# Substitutions in a minibinder against a cyclophilin-like domain

The surface this binder covers is a patch of tyrosine-rich strands bordered by loops, on a cyclophilin-like domain-containing protein from Kandleria. The binder has 75 residues and lays two helices across it. All structures and binding outcomes here come from computer prediction, not from experiment.

Target sequence: MKLFINNSPQQVEWEHNESVEALRQRIKEKPITIQMRKYGTFEQVGTIGNLPAEDHYISTLPGDIVLYNHNQIVIFYDEHAYHYTRLGRIIGKSKEEFYQLLGKEDILLTIYIN

Starting binder: QLRELSPQERAFFAEDVAEVARMFREWVASGRNDPDELAMIAYRAASVLERYAGTDADPGRMERLRRILEYLESQ

Backbone model:
Amino acid sequence: MKLFINNSPQQVEWEHNESVEALRQRIKEKPITIQMRKYGTFEQVGTIGNLPAEDHYISTLPGDIVLYNHNQIVIFYDEHAYHYTRLGRIIGKSKEEFYQLLGKEDILLTIYIN
Amino acid sequence: QLRELSPQERAFFAEDVAEVARMFREWVASGRNDPDELAMIAYRAASVLERYAGTDADPGRMERLRRILEYLESQ
């Protein structure tokens, strides 16, 4: 499963859970493009549509990808903690690089196979 | 005992609070009463409150966030 932020490919370690498997099945039919919104000083949020969720109180790091409220995908560019279902993590970047990627303006998220 | 915020953390807190307040004002002014927007503002308010709990963040701004969240939860 490949992830692009704007036109930049990202290296992602996906979780092995029901939520990620449901996302994978959905994307087999059609790629997903999501207009994300930059909120505050730590997150990008977008509507991904309903997925199965098993929420836990978790601490997040820059690059973490989570599901909120069954239907919102969230990507962090700073540390945070709240009730989420973990989806994966963008790897291979420093905190400053995540801020440059995610912390300046709204991003376009694309997820696909192939 | 409250954790003392750095100057940068204080600036980030002020930015987060201002954004939640703006989202709330825009939601009210729109008259759409969109429940998805309401849920997002409530999430943002609760998330910022959680992030700065136990810190010396400005009590007035913390109270503003609580009032916004209470209002939205009453809808």

Binder helix 1 runs along the target's K38–F42 loop. Helix 2 crosses the strands bearing target E43, Y57, H80, Y82 and Y84. Substitutions always refer to the binder, and each variant is made from the baseline, the best design so far.

## R44T and R51K

Problem: What happens when two helix 2 arginines become threonine and lysine?

Solution: The variant comes out behind in the prediction. T44 only grazes the target, giving up the salt bridge to target E43. K51 still reaches target E79 and H80, but loses the D78 salt bridge, the H80 hydrogen bond and the F42 packing. Either loss could outweigh a new salt bridge between binder E37 and target R37.

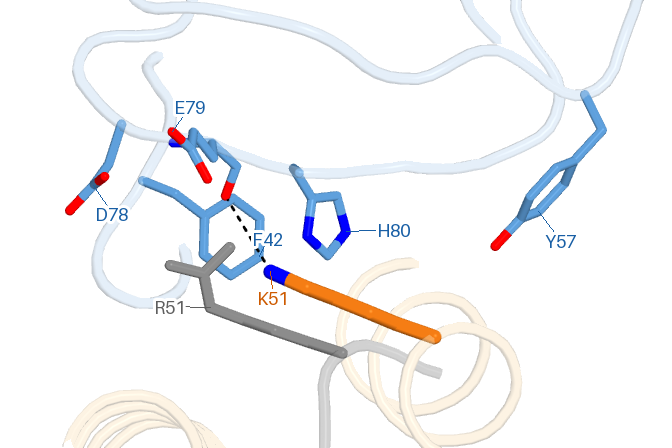
R51K near target F42, D78, E79 and H80, with the old side chain gray, the new one orange and target residues blue. In every panel, a dashed line is a polar contact in that particular model; the text counts only contacts that most of the models share.

## F12Q and M40H

Problem: How does the binder fare with a more polar residue in each helix?

Solution: The pair is expected to reduce affinity, and the model cannot place the binder reliably. In the baseline, F12 rests on target T41, and M40 lies against target Y39, V45 and Q72. Polar replacements may pack less well, though neither is tested alone.

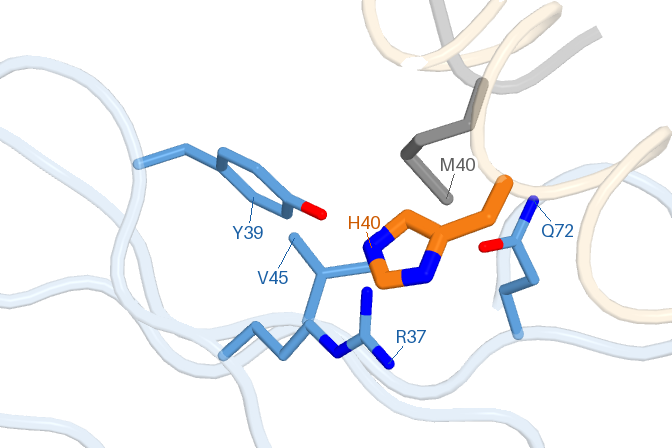
M40H with target Y39, V45 and Q72.

## E19D and A46D

Problem: What does an aspartate in each helix do?

Solution: This variant is predicted to boost binding and becomes the baseline. The shorter D19 keeps the hydrogen bond to the backbone of target G40 and packs there instead of on Y39. D46 retains alanine's contact with target Y82 and adds a hydrogen bond to it. A carboxylate suits a tyrosine hydroxyl, but the gain may come from either substitution.

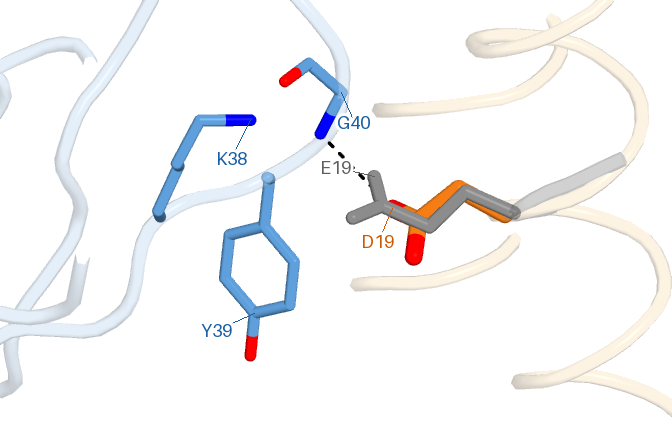
E19D beside target K38, Y39 and G40.

## R22N and R51K

Problem: What follows from asparagine in helix 1 combined with lysine in helix 2?

Solution: The variant is far inferior by the score, with no dependable binding mode. R22N removes a positive charge near target R37, which should in principle help. Suspicion therefore falls on R51K, since lysine offers fewer hydrogen-bond donors to the target's D78–H80 stretch, although R22N is not cleared.

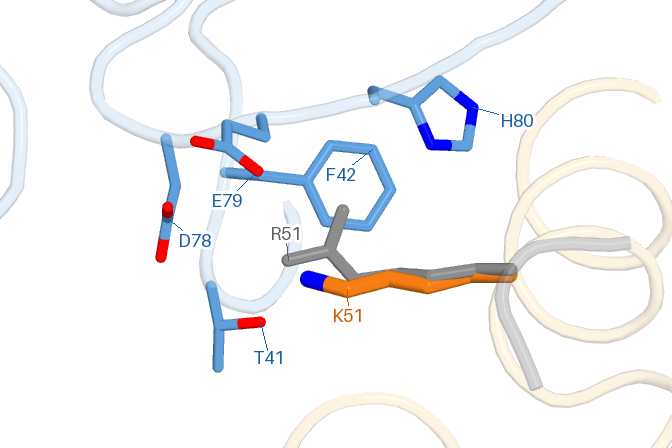
R51K with target F42, D78, E79 and H80.

## D19K and M40R

Problem: How does the interface respond to a new positive charge on each helix?

Solution: Together they are predicted to diminish binding sharply, and the binder's position becomes uncertain. Lysine cannot accept D19's hydrogen bond from target G40, while arginine puts a charge where M40 packs against target Y39 and V45. Both could contribute.

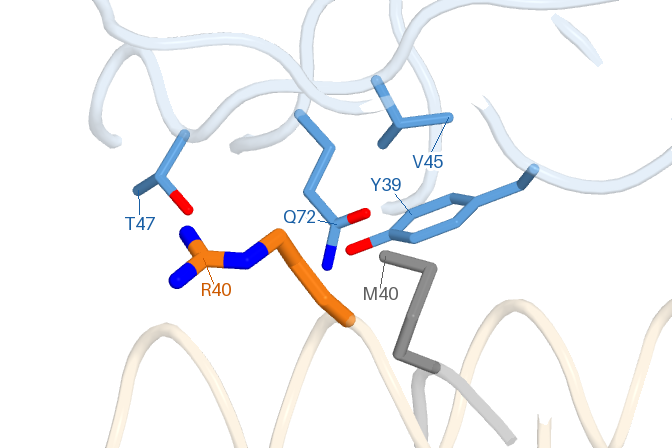
M40R among target Y39, V45, T47 and Q72.

## D19E and Y43R

Problem: What if glutamate returns to position 19 while arginine enters helix 2?

Solution: The variant falls far behind in the prediction and has no trustworthy docked structure. E19 was compatible with the starting interface, making Y43R the likelier cause. Binder Y43 packs against target Y68, Y82 and Y84 and hydrogen bonds to target E43 and Y84, a fit that flexible arginine may not reproduce.

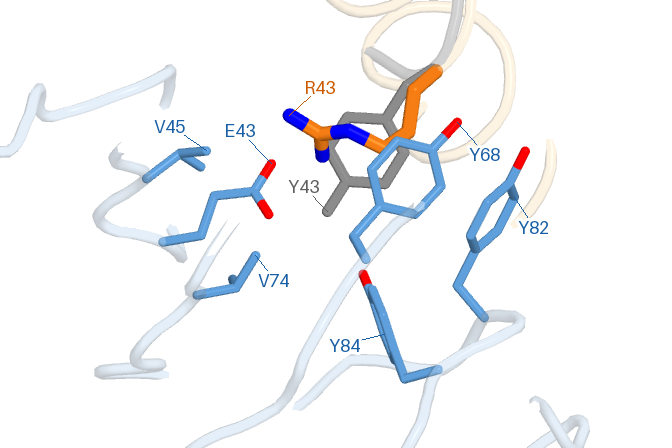
Y43R, laid onto the earlier design's pose, with target E43, Y68, Y82 and Y84.

## Y43W

Problem: How does tryptophan compare with this helix 2 tyrosine?

Solution: It is predicted to be severely damaging, leaving the complex poorly defined. Tryptophan is bulkier and lacks the hydroxyl available to target E43 and Y84. Being aromatic is apparently not enough for this site.

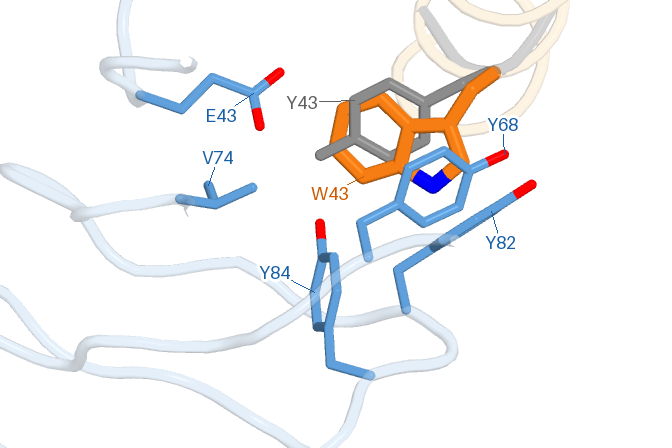
Y43W, superimposed on the earlier pose, among target E43, Y68, Y82 and Y84.

## D16G and E50Q

Problem: What is the effect of removing one acid from each helix?

Solution: The change is expected to reduce affinity greatly, and no convincing arrangement emerges. D16 hydrogen bonds to both the backbone and side chain of target T41; glycine has no side chain for this and also tends to weaken helices. E50Q alters the partner of target Y57, so the two effects cannot be separated.

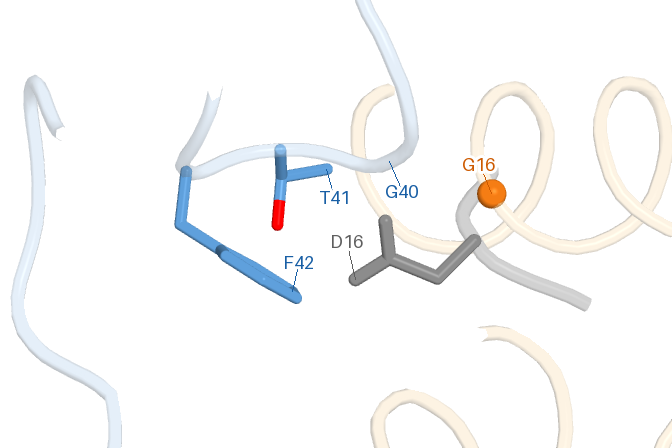
D16G next to target G40, T41 and F42.

## D16M

Problem: What does methionine alone do at this helix 1 position?

Solution: It comes out far behind in the prediction, without a settled placement. Methionine could pack near target F42, but it is a poor substitute for a carboxylate accepting hydrogen bonds from target T41.

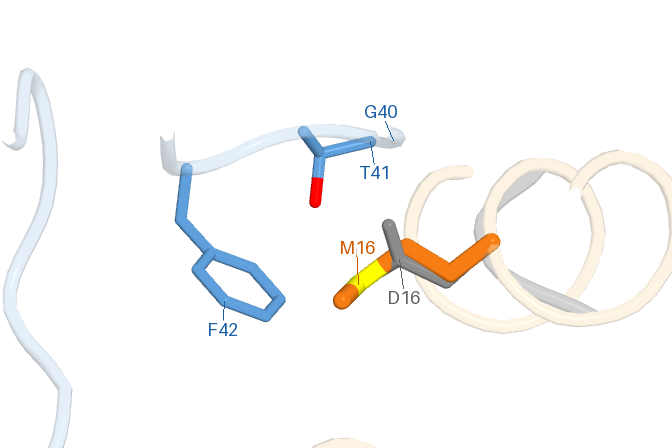
D16M, overlaid on the earlier pose, with target G40, T41 and F42.

## D16W and D46M

Problem: How do two large hydrophobic residues perform in place of aspartates?

Solution: They are predicted to diminish binding heavily, and the docking is unreliable. The replaced acids hydrogen bond to target T41 and Y82, respectively. Since changing D16 alone can be this costly, the result says little about M46.

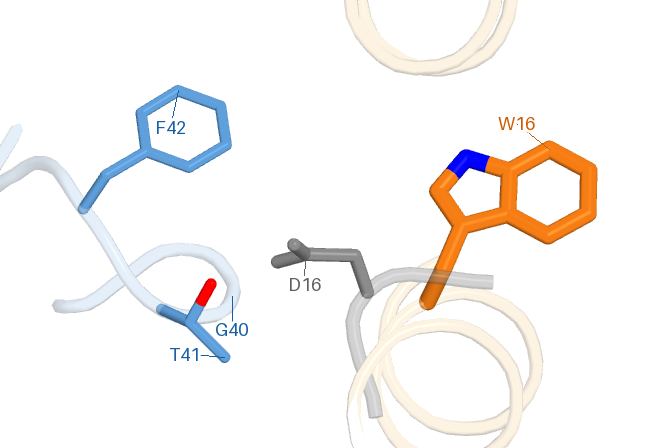
D16W, placed on the earlier pose, beside target G40, T41 and F42.

## D16L and R51Y

Problem: What happens with leucine in helix 1 and tyrosine in helix 2?

Solution: By the score this variant is greatly inferior, and its orientation on the target is unresolved. Leucine's side chain cannot hydrogen bond to target T41, and tyrosine cannot form a salt bridge with target D78. Either deficit might suffice.

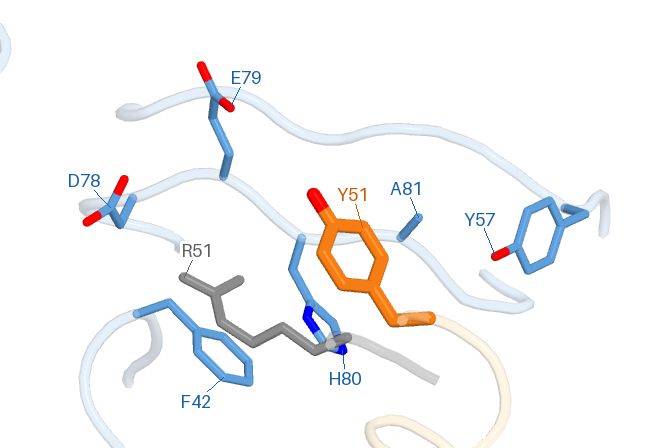
R51Y near target F42, D78, E79 and H80.

## M23I and E50Q

Problem: What comes of a branched residue in helix 1 and an amide in helix 2?

Solution: The combination is predicted to be very damaging. I23 still packs against target Y39, and binder R44 gains a hydrogen bond to that residue's backbone. Q50 stays against target Y82 but loses the hydrogen bond to Y57. That loss suggests a charged acceptor works better here, though isoleucine may share the blame.

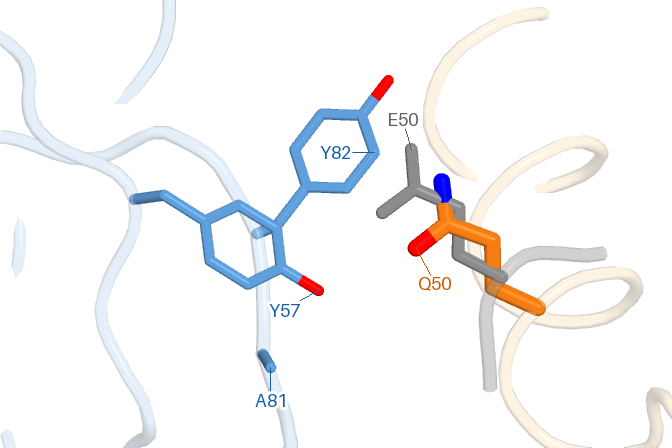
E50Q with target Y57, A81 and Y82.

## E15Q

Problem: What changes when this helix 1 glutamate becomes its neutral amide?

Solution: Predicted affinity is much reduced, and the model finds no credible fit. E15 forms a salt bridge with target K38 and touches T41. Glutamine is nearly the same size, so the missing charge is the probable reason.

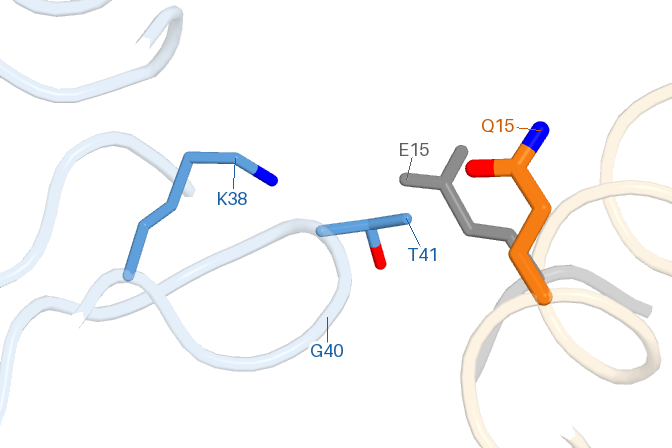
E15Q beside target K38, G40 and T41.

## D19A

Problem: What results from trimming this helix 1 aspartate to alanine?

Solution: The substitution is predicted to be advantageous, and it joins D46 in the new baseline. A19 gives up the hydrogen bond to target G40 and merely brushes Y39, so contacts do not explain the gain. Alanine may stabilize the helix or relieve repulsion from binder E15 and D16.

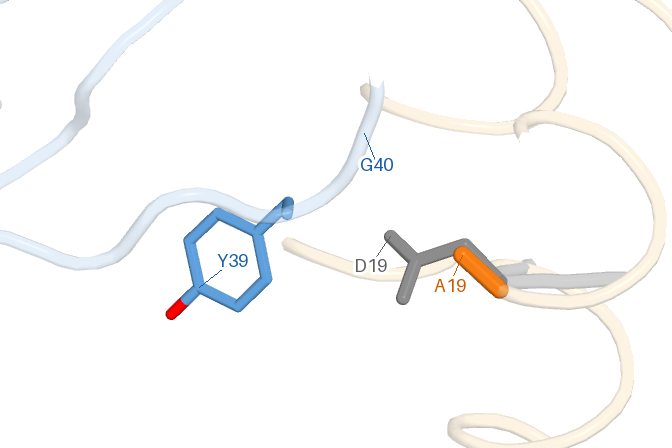
D19A near target Y39 and G40.

## D16N

Problem: How does asparagine compare with aspartate at this helix 1 site?

Solution: It is predicted to diminish binding drastically, and the model loses confidence in the complex. Asparagine preserves the size but swaps one acceptor oxygen for a donor group and drops the charge. As with the other replacements here, target T41 seems to need the carboxylate itself.

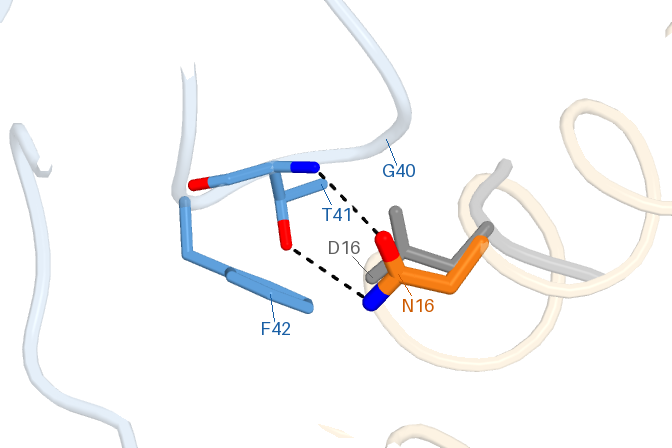
D16N facing target G40, T41 and F42.

## R44L

Problem: What does leucine do in place of this helix 2 arginine?

Solution: The variant is inferior by the score. L44 keeps the packing on target Y39 and F42 but loses the salt bridge to target E43, and binder R51 no longer packs on target H80. Threonine also lost that bridge, suggesting the charge matters alongside the packing.

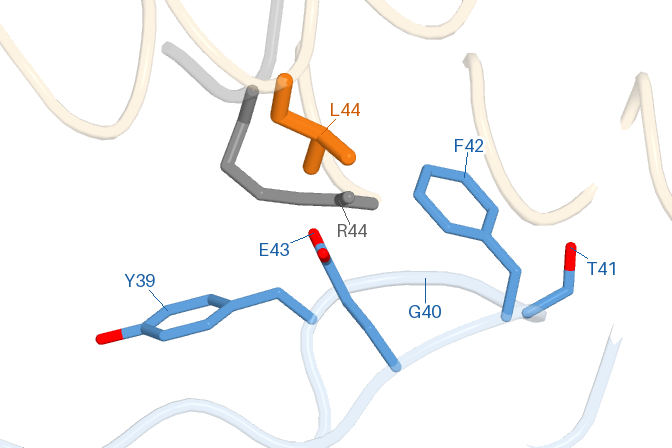
R44L with target Y39, F42 and E43.

## R51N

Problem: What happens when this helix 2 arginine shortens to asparagine?

Solution: The substitution is expected to reduce affinity substantially. N51 hydrogen bonds to target H80 and the A81 backbone, but no longer engages F42, D78 or E79. Binder E50 also loses its bond to target Y57. Added contacts from binder R44 and S47 apparently cannot make up for arginine's reach and charge.

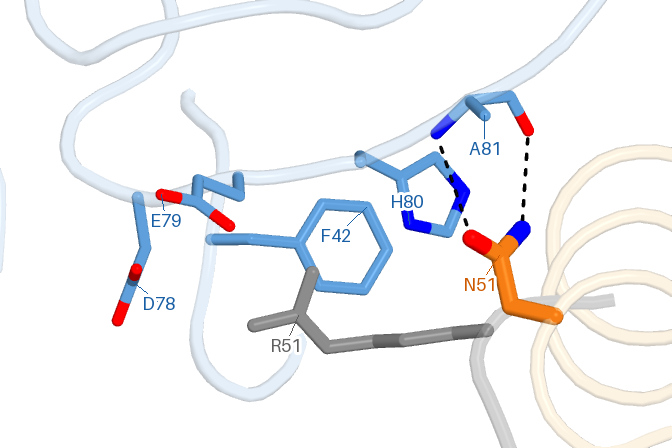
R51N among target F42, D78, E79, H80 and A81.

## What this target wants from a binder

The best design carries E19A and A46D relative to the start. It comes out far ahead of the start in the prediction, with a confidently modelled interface.

Final binder: QLRELSPQERAFFAEDVAAVARMFREWVASGRNDPDELAMIAYRADSVLERYAGTDADPGRMERLRRILEYLESQ

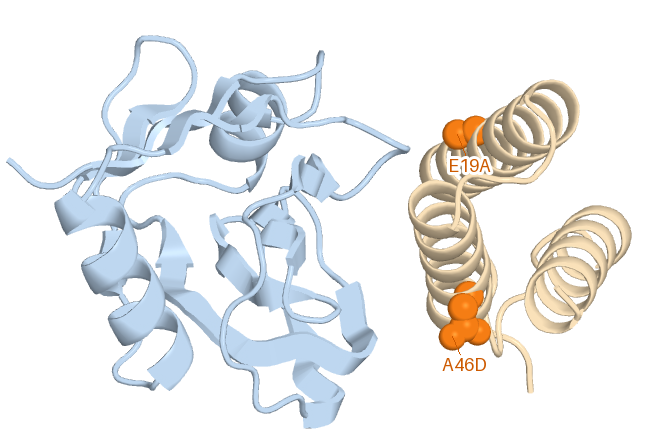
The whole final complex, with the target pale blue, the binder pale orange and side chains that differ from the start as orange spheres.

On helix 1, the predictions favor glutamate at 15 for target K38, aspartate at 16 for target T41, and a small, neutral alanine at 19. On helix 2, they favor tyrosine at 43 among the target's tyrosines, and arginines at 44 and 51 for target E43 and D78.

With less certainty, because these positions change only in pairs, they favor acids at 46 and 50 for target Y82 and Y57, and nonpolar packing from binder F12, M23 and M40.

The predictions argue against neutralizing E15 or D16, even with similar amides, enlarging Y43, or trading either interface arginine for a shorter or uncharged residue.